# Fitting a nanobody to a bacterial rhodanese domain

How can a binder grip a surface where acidic, basic and nonpolar side chains lie close together? Covering a charged group strips away its water, and a charge that suits one neighbor may repel the next. This is the problem facing a 124-residue nanobody whose target is a bacterial rhodanese domain-containing protein. All structures and binding outcomes here are computed predictions, and experiments might show otherwise.

Target sequence: MAHSQRFLDLCNEARKVVKECSCDDVKQWQDEGKQFVLVDVREESEWAASRISGAEYMGRGIIERDLEGKYPALDTCIVLYCGGGYRSALSAEFIQRMGYTDVISMDGGFREWKMKSYPISK

Starting nanobody: QVQLQESGGGLVQPGSSLRLSCAASGFEFDKYWMHWVRQAPGKGPEWVSSIIPDGAYTNYATSVKGRFSISRDNPSKTLYLQMNSLRPEDSAVYYCAAEDPRNAKPPGEYYDYRGQGTQVTVSS

Predicted starting complex, target first:
């Protein structure tokens, strides 16, 4: 389903003030053993079906409430992903407002990750 | 040709202030996140502060928060670090660095560009 233009405009404004990476970057970082937290911000039902291997869940509806309790160090490197990289850009903007200094949104999201046959968990 | 040239370092006593500058050229300065990173002798690089392209969001390492202030002037392509209440542990070479937000780097200090640094020494 195509995204509405109003939604795209909102996400594109967020992308001006957040950092982004590619699925290939994340795959390479995992292969190299880089230290970062990979967070799925989709809906819980999407997570339950399948997810990126090595990810943990904090959906868009709960991440602002729960993140500091699990990752109190504001310099923790956190990579957020969703289905396509739009919802995660919005979440990254809000997480930066909370004081997190190293937040990255993965462009392409879970759809592109799967298209590239990169590791997933069920 | 990208250039980042830091200045304003020196030898000062504890409690003093210094203002560092970084003159940038050769890239779209107003599109980049800018950072200050420091490195003391025998230690790895330590992130100090960051500022987003339009200057609306800044962040600081806990060791400098409340004492240091980052700013930028996009028309002059200049990054600043105001350092107040300096302590001996602030002694380091200070580098300015630039990062394209569309190509984020992992932890481990891979910036797109980094300057040659300016020495700050705080001693009694």
């Amino acid at each position: 389903m195509a995204h509405s233009q109003r939604f795209l405009d909102l996400c594109n404004e967020a992308r001006k003030v957040v950092k982004e990476c590619s699925c290939d970057d994340v795959k390479q970082w995992q292969d190299e053993g880089k230290q970062f937290v990979l967070v799925d911000v989709r809906e819980e039902s999407e997570w339950a079906a399948s997810r990126i291997s090595g990810a943990e869940y904090m959906g868009r509806g709960i991440i602002e409430r729960d993140l500091e309790g699990k990752y109190p160090a504001l310099d923790t490197c956190i990579v957020l992903y969703c289905g396509g990289g739009y919802r995660s850009a919005l979440s990254a903007e809000f997480i930066q407002r909370m004081g997190y200094t190293d937040v990255i949104s993965m462009d392409g999201g879970f759809r592109e990750w799967k298209m590239k046959s990169y590791p997933i968990s069920k | 040709q990208v250039q980042l040239q830091e200045s304003g370092g020196g030898l000062v006593q504890p409690g003093s202030s210094l203002r560092l500058s970084c003159a940038a050229s050769g890239f779209e300065f107003d599109k980049y996140w800018m950072h200050w990173v420091r490195q003391a002798p025998g230690k790895g690089p330590e992130w100090v502060s960051s500022i987003i392209p339009d200057g609306a969001y800044t962040n600081y390492a806990t060791s400098v928060k409340g004492r240091f202030s980052i700013s930028r002037d996009n028309p002059s392509k200049t990054l600043y670090l105001q350092m107040n209440s300096l302590r001996p542990e602030d002694s380091a070479v200070y580098y300015c660095a630039a990062e394209d937000p569309r190509n984020a780097k992992p932890p481990g200090e891979y910036y797109d560009y980094r300057g040659q640094g300016t020495q700050v020494t705080v001693s009694s």

Numbering runs sequentially along each chain, without an antibody scheme. Target residues are always labelled as such; all others belong to the binder. Each design is compared with the parent, meaning the best design so far.

## 1. W33Y and P106L

W33 lies in CDR1 and P106 in CDR3. The starting nanobody cannot be placed reliably on the target, so their contacts are unknown. What is the predicted binding outcome of W33Y with P106L?

Result: Impaired binding is predicted, and both replacements are dropped. This variant's placement is also uncertain, so contacts cannot explain the loss.

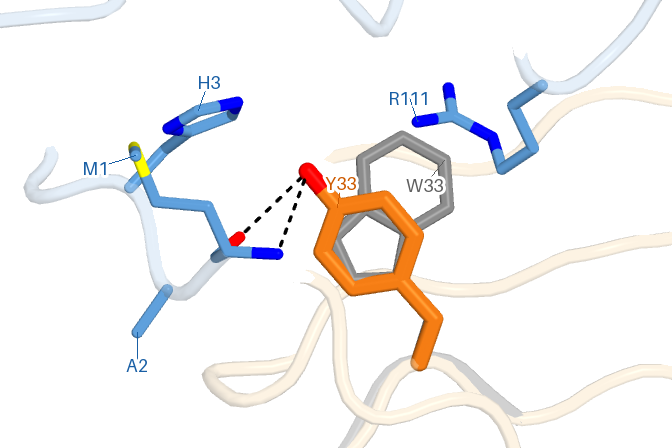
W33Y is shown near target M1, A2, H3 and R111, with the parent overlaid on the new pose, the old side chain gray, the new one orange and target residues blue. In every panel, a dashed line is a polar contact in that particular model; the text counts only contacts that most of the models share.

## 2. W33Y

Alone, W33Y gives CDR1 a smaller, more polar aromatic side chain at a position with no established partners. Is its predicted binding better, worse or tied?

Result: Worse, so the parent stays. No dependable pose emerges, though tryptophan's broader ring may matter. W33Y is harmful by itself, which leaves the effect of P106L unresolved.

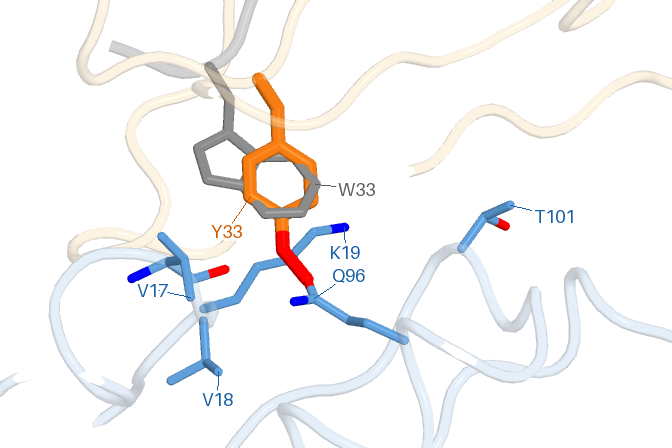
W33Y is shown with target V17, V18, K19, Q96 and T101.

## 3. P107V

P107 is a CDR3 proline whose contacts are undetermined. Is P107V expected to improve or worsen binding?

Result: It worsens predicted binding, and proline stays. Neither pose is trustworthy, but opening the proline ring may loosen the loop.

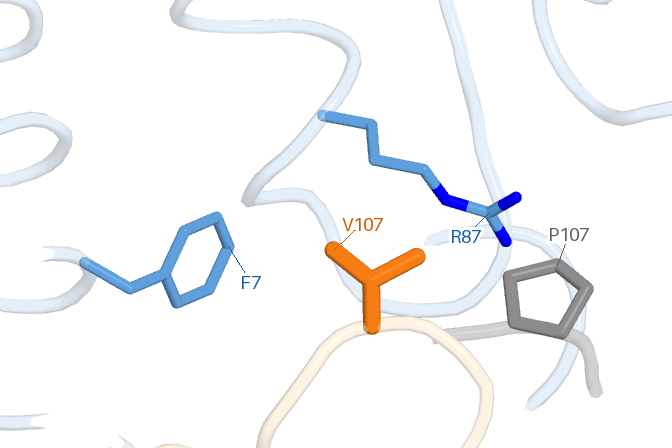
P107V is shown near target F7 and R87, with the parent overlaid on the new pose.

## 4. N59R and E99D

N59R adds a positive charge to CDR2, while E99D shortens an acidic side chain in CDR3. Neither original residue has reliable contacts. Does the pair make the modelled binder stickier?

Result: No, it is predicted to be about equally sticky, and neither replacement is kept. The pose remains unsettled, and the tie could conceal opposing effects.

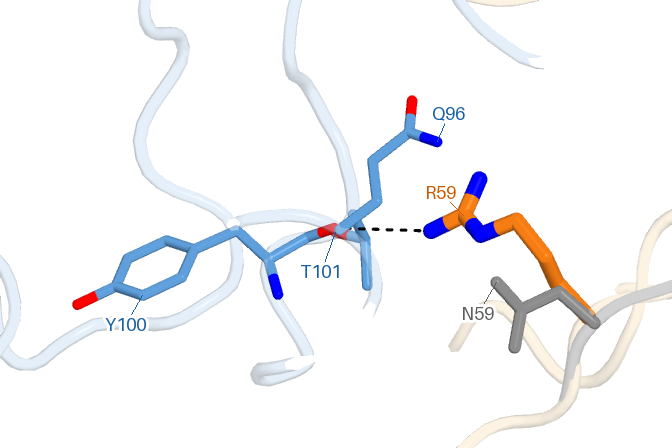
N59R is shown near target Q96, Y100 and T101, with the parent overlaid on the new pose.

## 5. K105R

K105 in CDR3 has no known partner, and arginine would preserve its charge. Does K105R strengthen predicted binding?

Result: No, predicted binding gets weaker, so lysine stays. Arginine's bulkier tip may fit less well, but there is no reliable structure to confirm this.

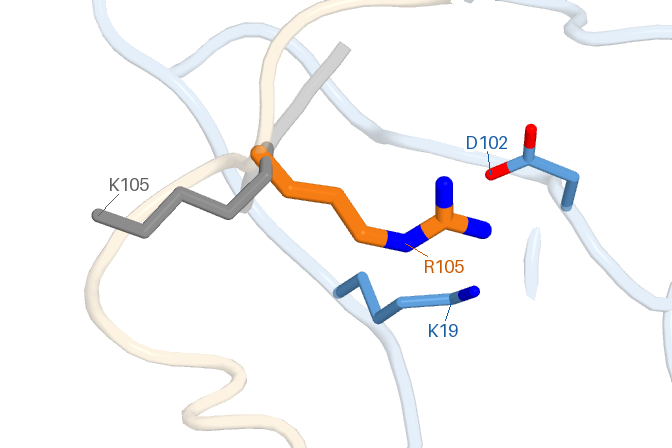
K105R is shown with target K19 and D102.

## 6. A104D

A104 is a small CDR3 residue whose surroundings are unresolved. How does predicted binding respond to the acidic replacement A104D?

Result: It is impaired, and alanine stays. Added size or charge could be responsible, although the binder's position remains too uncertain to tell.

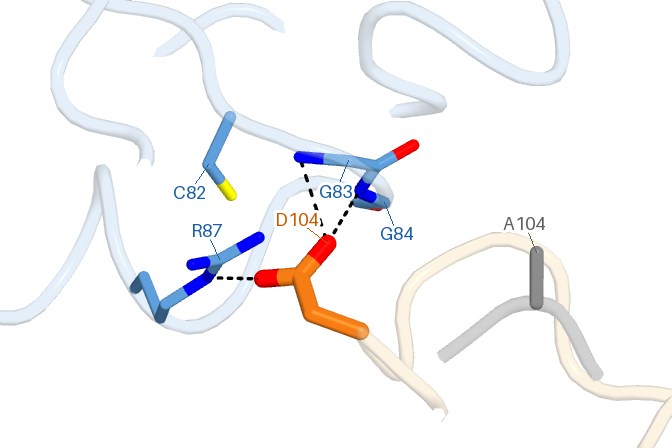
A104D is shown near target C82, G83, G84 and R87, with the parent overlaid on the new pose.

## 7. I52M

I52 in CDR2 has no assignable contacts, and methionine would trade its branched side chain for a flexible one. Does I52M rate as better, worse or a tie in predicted binding?

Result: Worse, and the parent is unchanged. Isoleucine's stiffer shape may help, a tentative inference without a dependable pose.

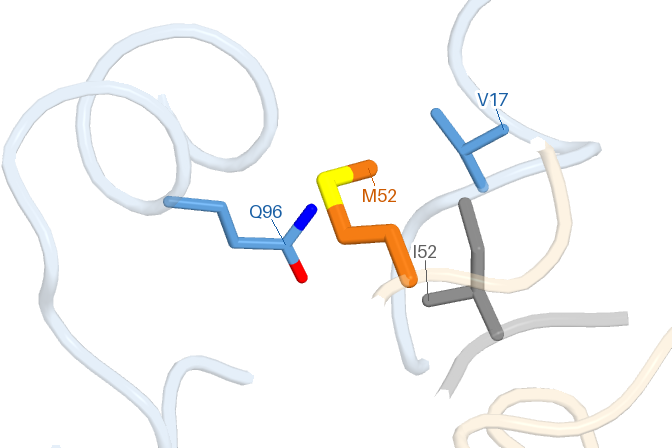
I52M is shown with target V17 and Q96.

## 8. Y110R

Y110 in CDR3 has no established partners, and arginine would exchange its aromatic ring for a long, positive side chain. Does Y110R improve or worsen modelled binding?

Result: It improves modelled binding, and this design becomes the parent. The binder now has a credible pose, with R110 hydrogen bonding to the backbone of target T101. Arginine's reach and hydrogen-bond donors may anchor the loop well enough to outweigh repulsion from nearby target K19.

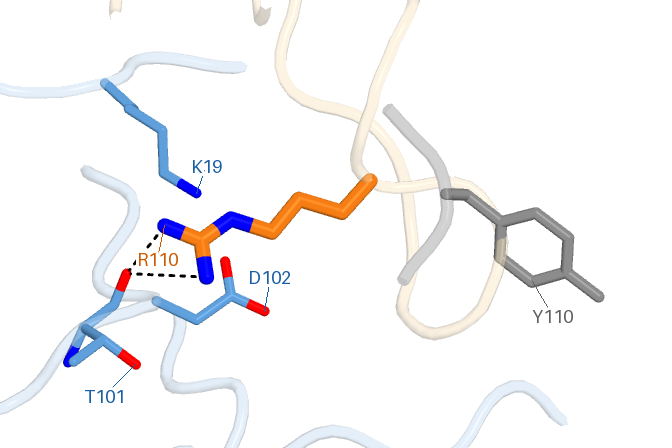
Y110R is shown near target K19, T101 and D102, with the parent overlaid on the new pose.

## 9. N59Y

N59 in CDR2 only grazes target Q96, G99, Y100 and T101. Is the larger, aromatic N59Y expected to make the binder stickier?

Result: No, predicted stickiness is about equal, and asparagine stays. Y59 rests against target Q96, G99 and T101, while P107 gains contact with target K34. The extra packing brings no evident benefit.

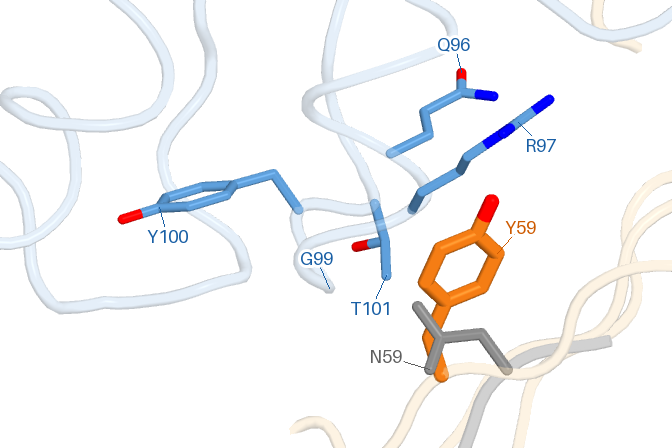
N59Y is shown with target Q96, R97, G99, Y100 and T101.

## 10. R102N

R102 in CDR3 makes only glancing contact with target E20. Does the shorter, neutral R102N strengthen computed binding?

Result: No, computed binding weakens, so arginine stays. N102 has no lasting target contact. A104 loses its backbone hydrogen bond to target E20 and its packing against target I104, meeting target C21 and W29 instead, while P107 meets target K34. Arginine may therefore help hold the loop in a favorable alignment.

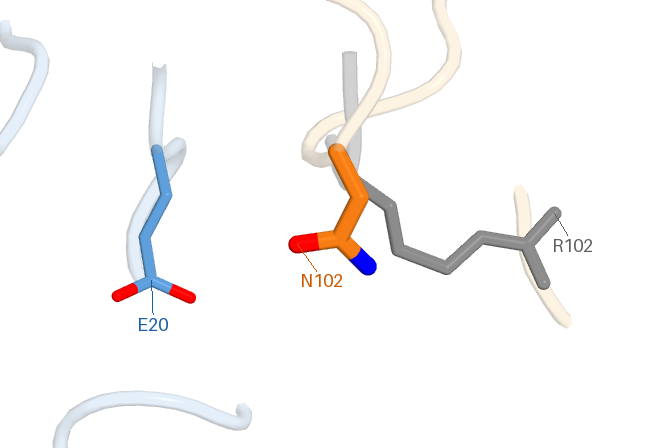
R102N is shown with target E20.

## 11. N59V

The parent's N59 in CDR2 still brushes target Q96, G99, Y100 and T101. What binding outcome is predicted for the nonpolar N59V?

Result: Impaired binding is predicted, and valine is dropped. V59 lies against target G99 and T101, and R110 adds packing and hydrogen bonding to target T101, gains that do not explain the loss. Perhaps this position prefers a side chain with a polar group, as asparagine, tyrosine and arginine all have.

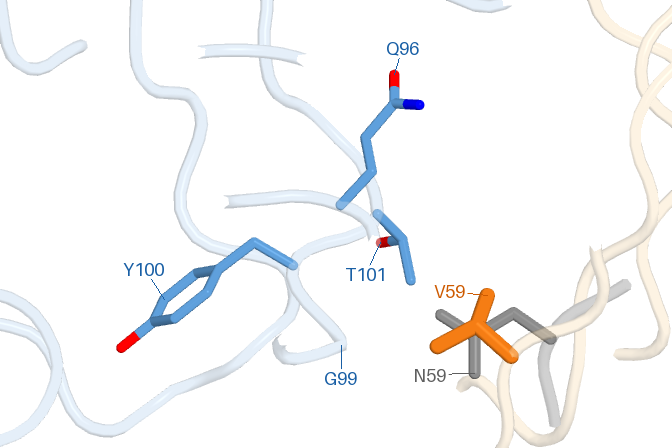
N59V is shown with target Q96, G99, Y100 and T101.

## 12. G108P

G108 in CDR3 has no persistent contact with the target, and proline would restrict its backbone. Is the prediction for G108P better, worse or a tie?

Result: Better, so G108P joins Y110R in the parent. P108 makes no lasting contact either, but A104 now packs against target K19, and R110 forms a salt bridge with target D102. Proline probably acts indirectly, stiffening the loop in a shape that presents these residues well.

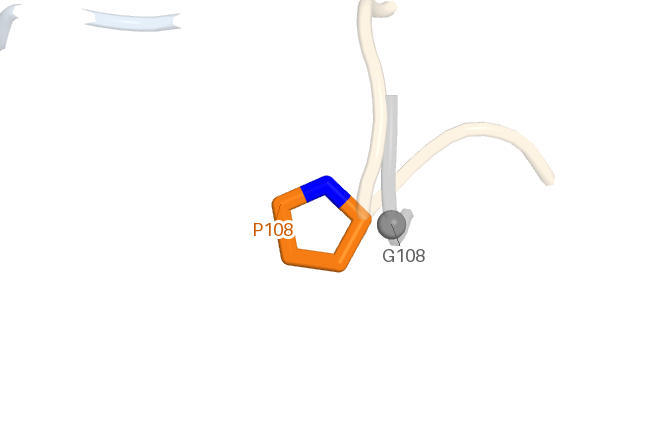
G108P is shown with no target residue close enough to draw.

## 13. N103W

N103 in CDR3 lightly contacts the acidic target residues E20 and D25. Should the large aromatic replacement N103W improve or worsen predicted binding?

Result: It greatly worsens predicted binding and is discarded. W103 finds no stable partner, and R110 loses both its packing and its salt bridge with target D102. The bulky ring may suit this polar spot poorly and displace the loop.

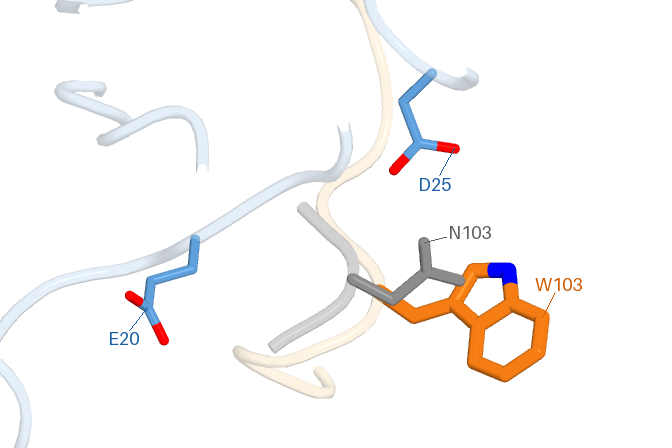
N103W is shown with target E20 and D25.

## 14. Y57N

Y57 in CDR2 just reaches target R97. Does the smaller Y57N make the binder stickier in the model?

Result: No, it is predicted to be about as sticky, and the parent stays. N57 has no sustained target contact, suggesting that tyrosine's light touch contributes little.

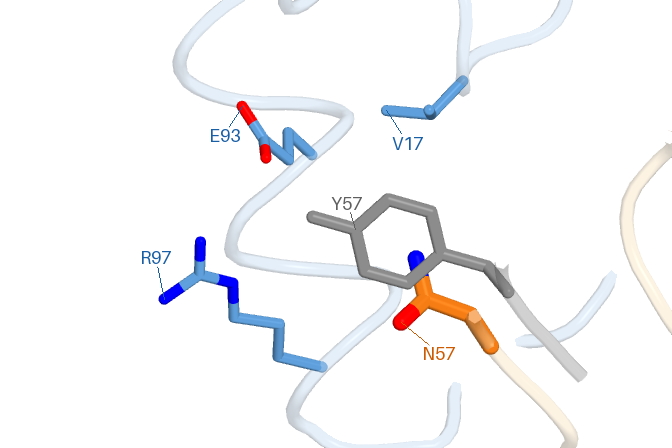
Y57N is shown with target V17, E93 and R97.

## 15. P53L and R110K

P53 in CDR2 has no regular target partner. R110 in CDR3 hydrogen bonds to the backbone of target T101, packs and forms a salt bridge with target D102, and lies near target K19. Do P53L and R110K together strengthen predicted binding?

Result: No, predicted binding stays about the same, and neither is kept. L53 gains packing against target V17, while K110 retains arginine's contacts except the salt bridge. A gain may offset a loss, but neither replacement is tested alone.

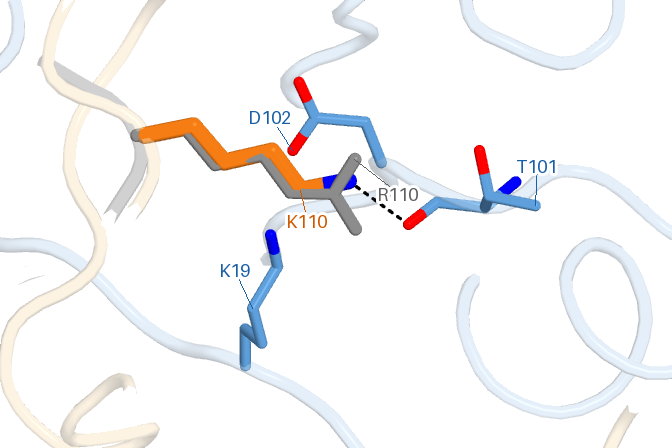
R110K is shown with target K19, T101 and D102.

## 16. D54Y and Y57L

In CDR2, D54 makes no consistent target contact, and Y57 skims target R97. What is the predicted binding outcome of D54Y with Y57L?

Result: Improved binding is predicted, and both enter the parent. Y54 has no lasting partner, L57 grazes target Q96, and N59 now settles against target T101. Removing a charge or reshaping CDR2 may help the loop seat, but these modest contact changes explain little, and neither replacement can take the credit alone.

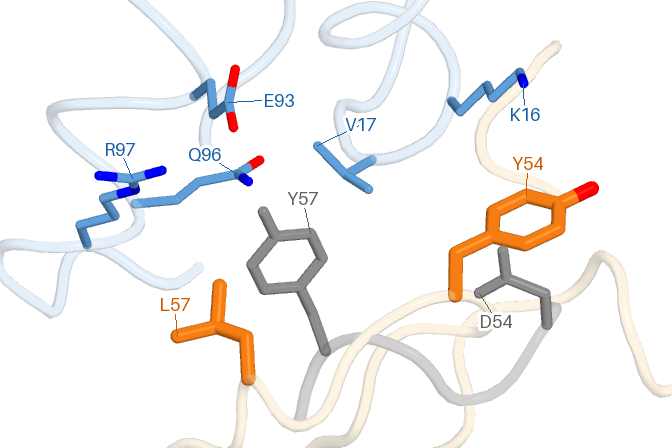
Y57L and D54Y are shown with target K16, V17, E93, Q96 and R97.

## 17. E99A

E99 in CDR3 packs against target K19 and forms a salt bridge with it, but also sits near the like charge of target D102. Is predicted binding better, worse or tied with E99A?

Result: Far worse, so glutamate stays. A99 has no stable target contact, and R110 loses its hydrogen bond to the backbone of target T101 and its proximity to target K19. The acid probably both grips that lysine and offsets its charge, letting R110 approach. The earlier tie involving E99D, which keeps the charge, fits this reading, although that design also carries N59R and has an uncertain pose.

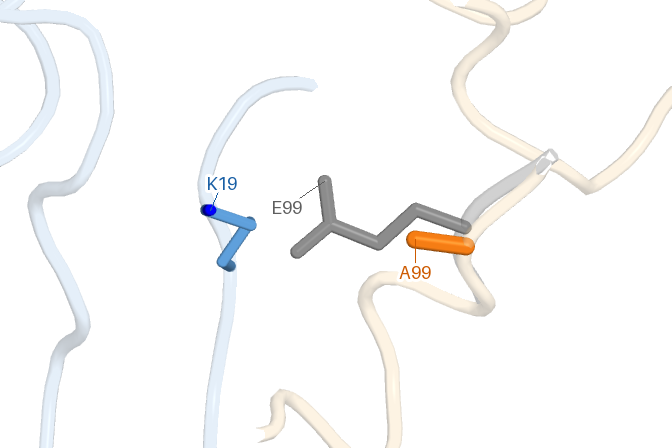
E99A is shown with target K19.

## Which design ranks highest?

Design 16 does, carrying D54Y, Y57L, G108P and Y110R. Its predicted binding is far better than that of the starting nanobody, and its interface is modelled with moderate confidence.

Final sequence: QVQLQESGGGLVQPGSSLRLSCAASGFEFDKYWMHWVRQAPGKGPEWVSSIIPYGALTNYATSVKGRFSISRDNPSKTLYLQMNSLRPEDSAVYYCAAEDPRNAKPPPERYDYRGQGTQVTVSS

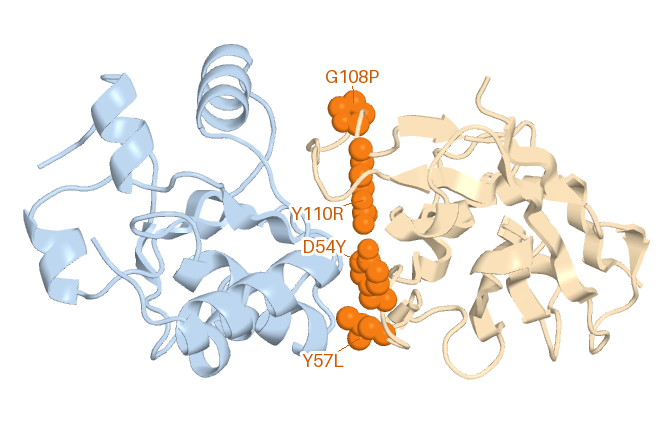
The whole final complex shows the target in pale blue and the binder in pale orange, with side chains that differ from the start as orange spheres.

## What does this target want from a binder?

The predictions favor complementary charges in CDR3: an acid at position 99 for target K19, and a long, basic side chain at 110 for target D102 and the backbone of target T101. E109 adds a salt bridge to target K34, though its importance is untested.

They also favor a firmly shaped CDR3. P101 and the small A104 pair their backbones with that of target E20, P106 rests on target W29 and K34, and P107 meets target C77. Proline at 108 and arginine at 102 appear to support this arrangement.

Outside that loop, the preferred packing comes from the broad W33 against target V18, K19 and Q96, and the branched I52 against target V17. N59 and framework W47 cover target T101, and Y54 with L57 is favored as a pair.

The predictions argue against removing the charge at 99 or 102, or introducing tryptophan at 103, aspartate at 104 or valine at 59 or 107. Even the conservative W33Y, I52M and K105R fare worse in the starting nanobody. Extra contacts alone do not ensure better predicted binding; preserving the charge pairing and loop shape appears to matter more.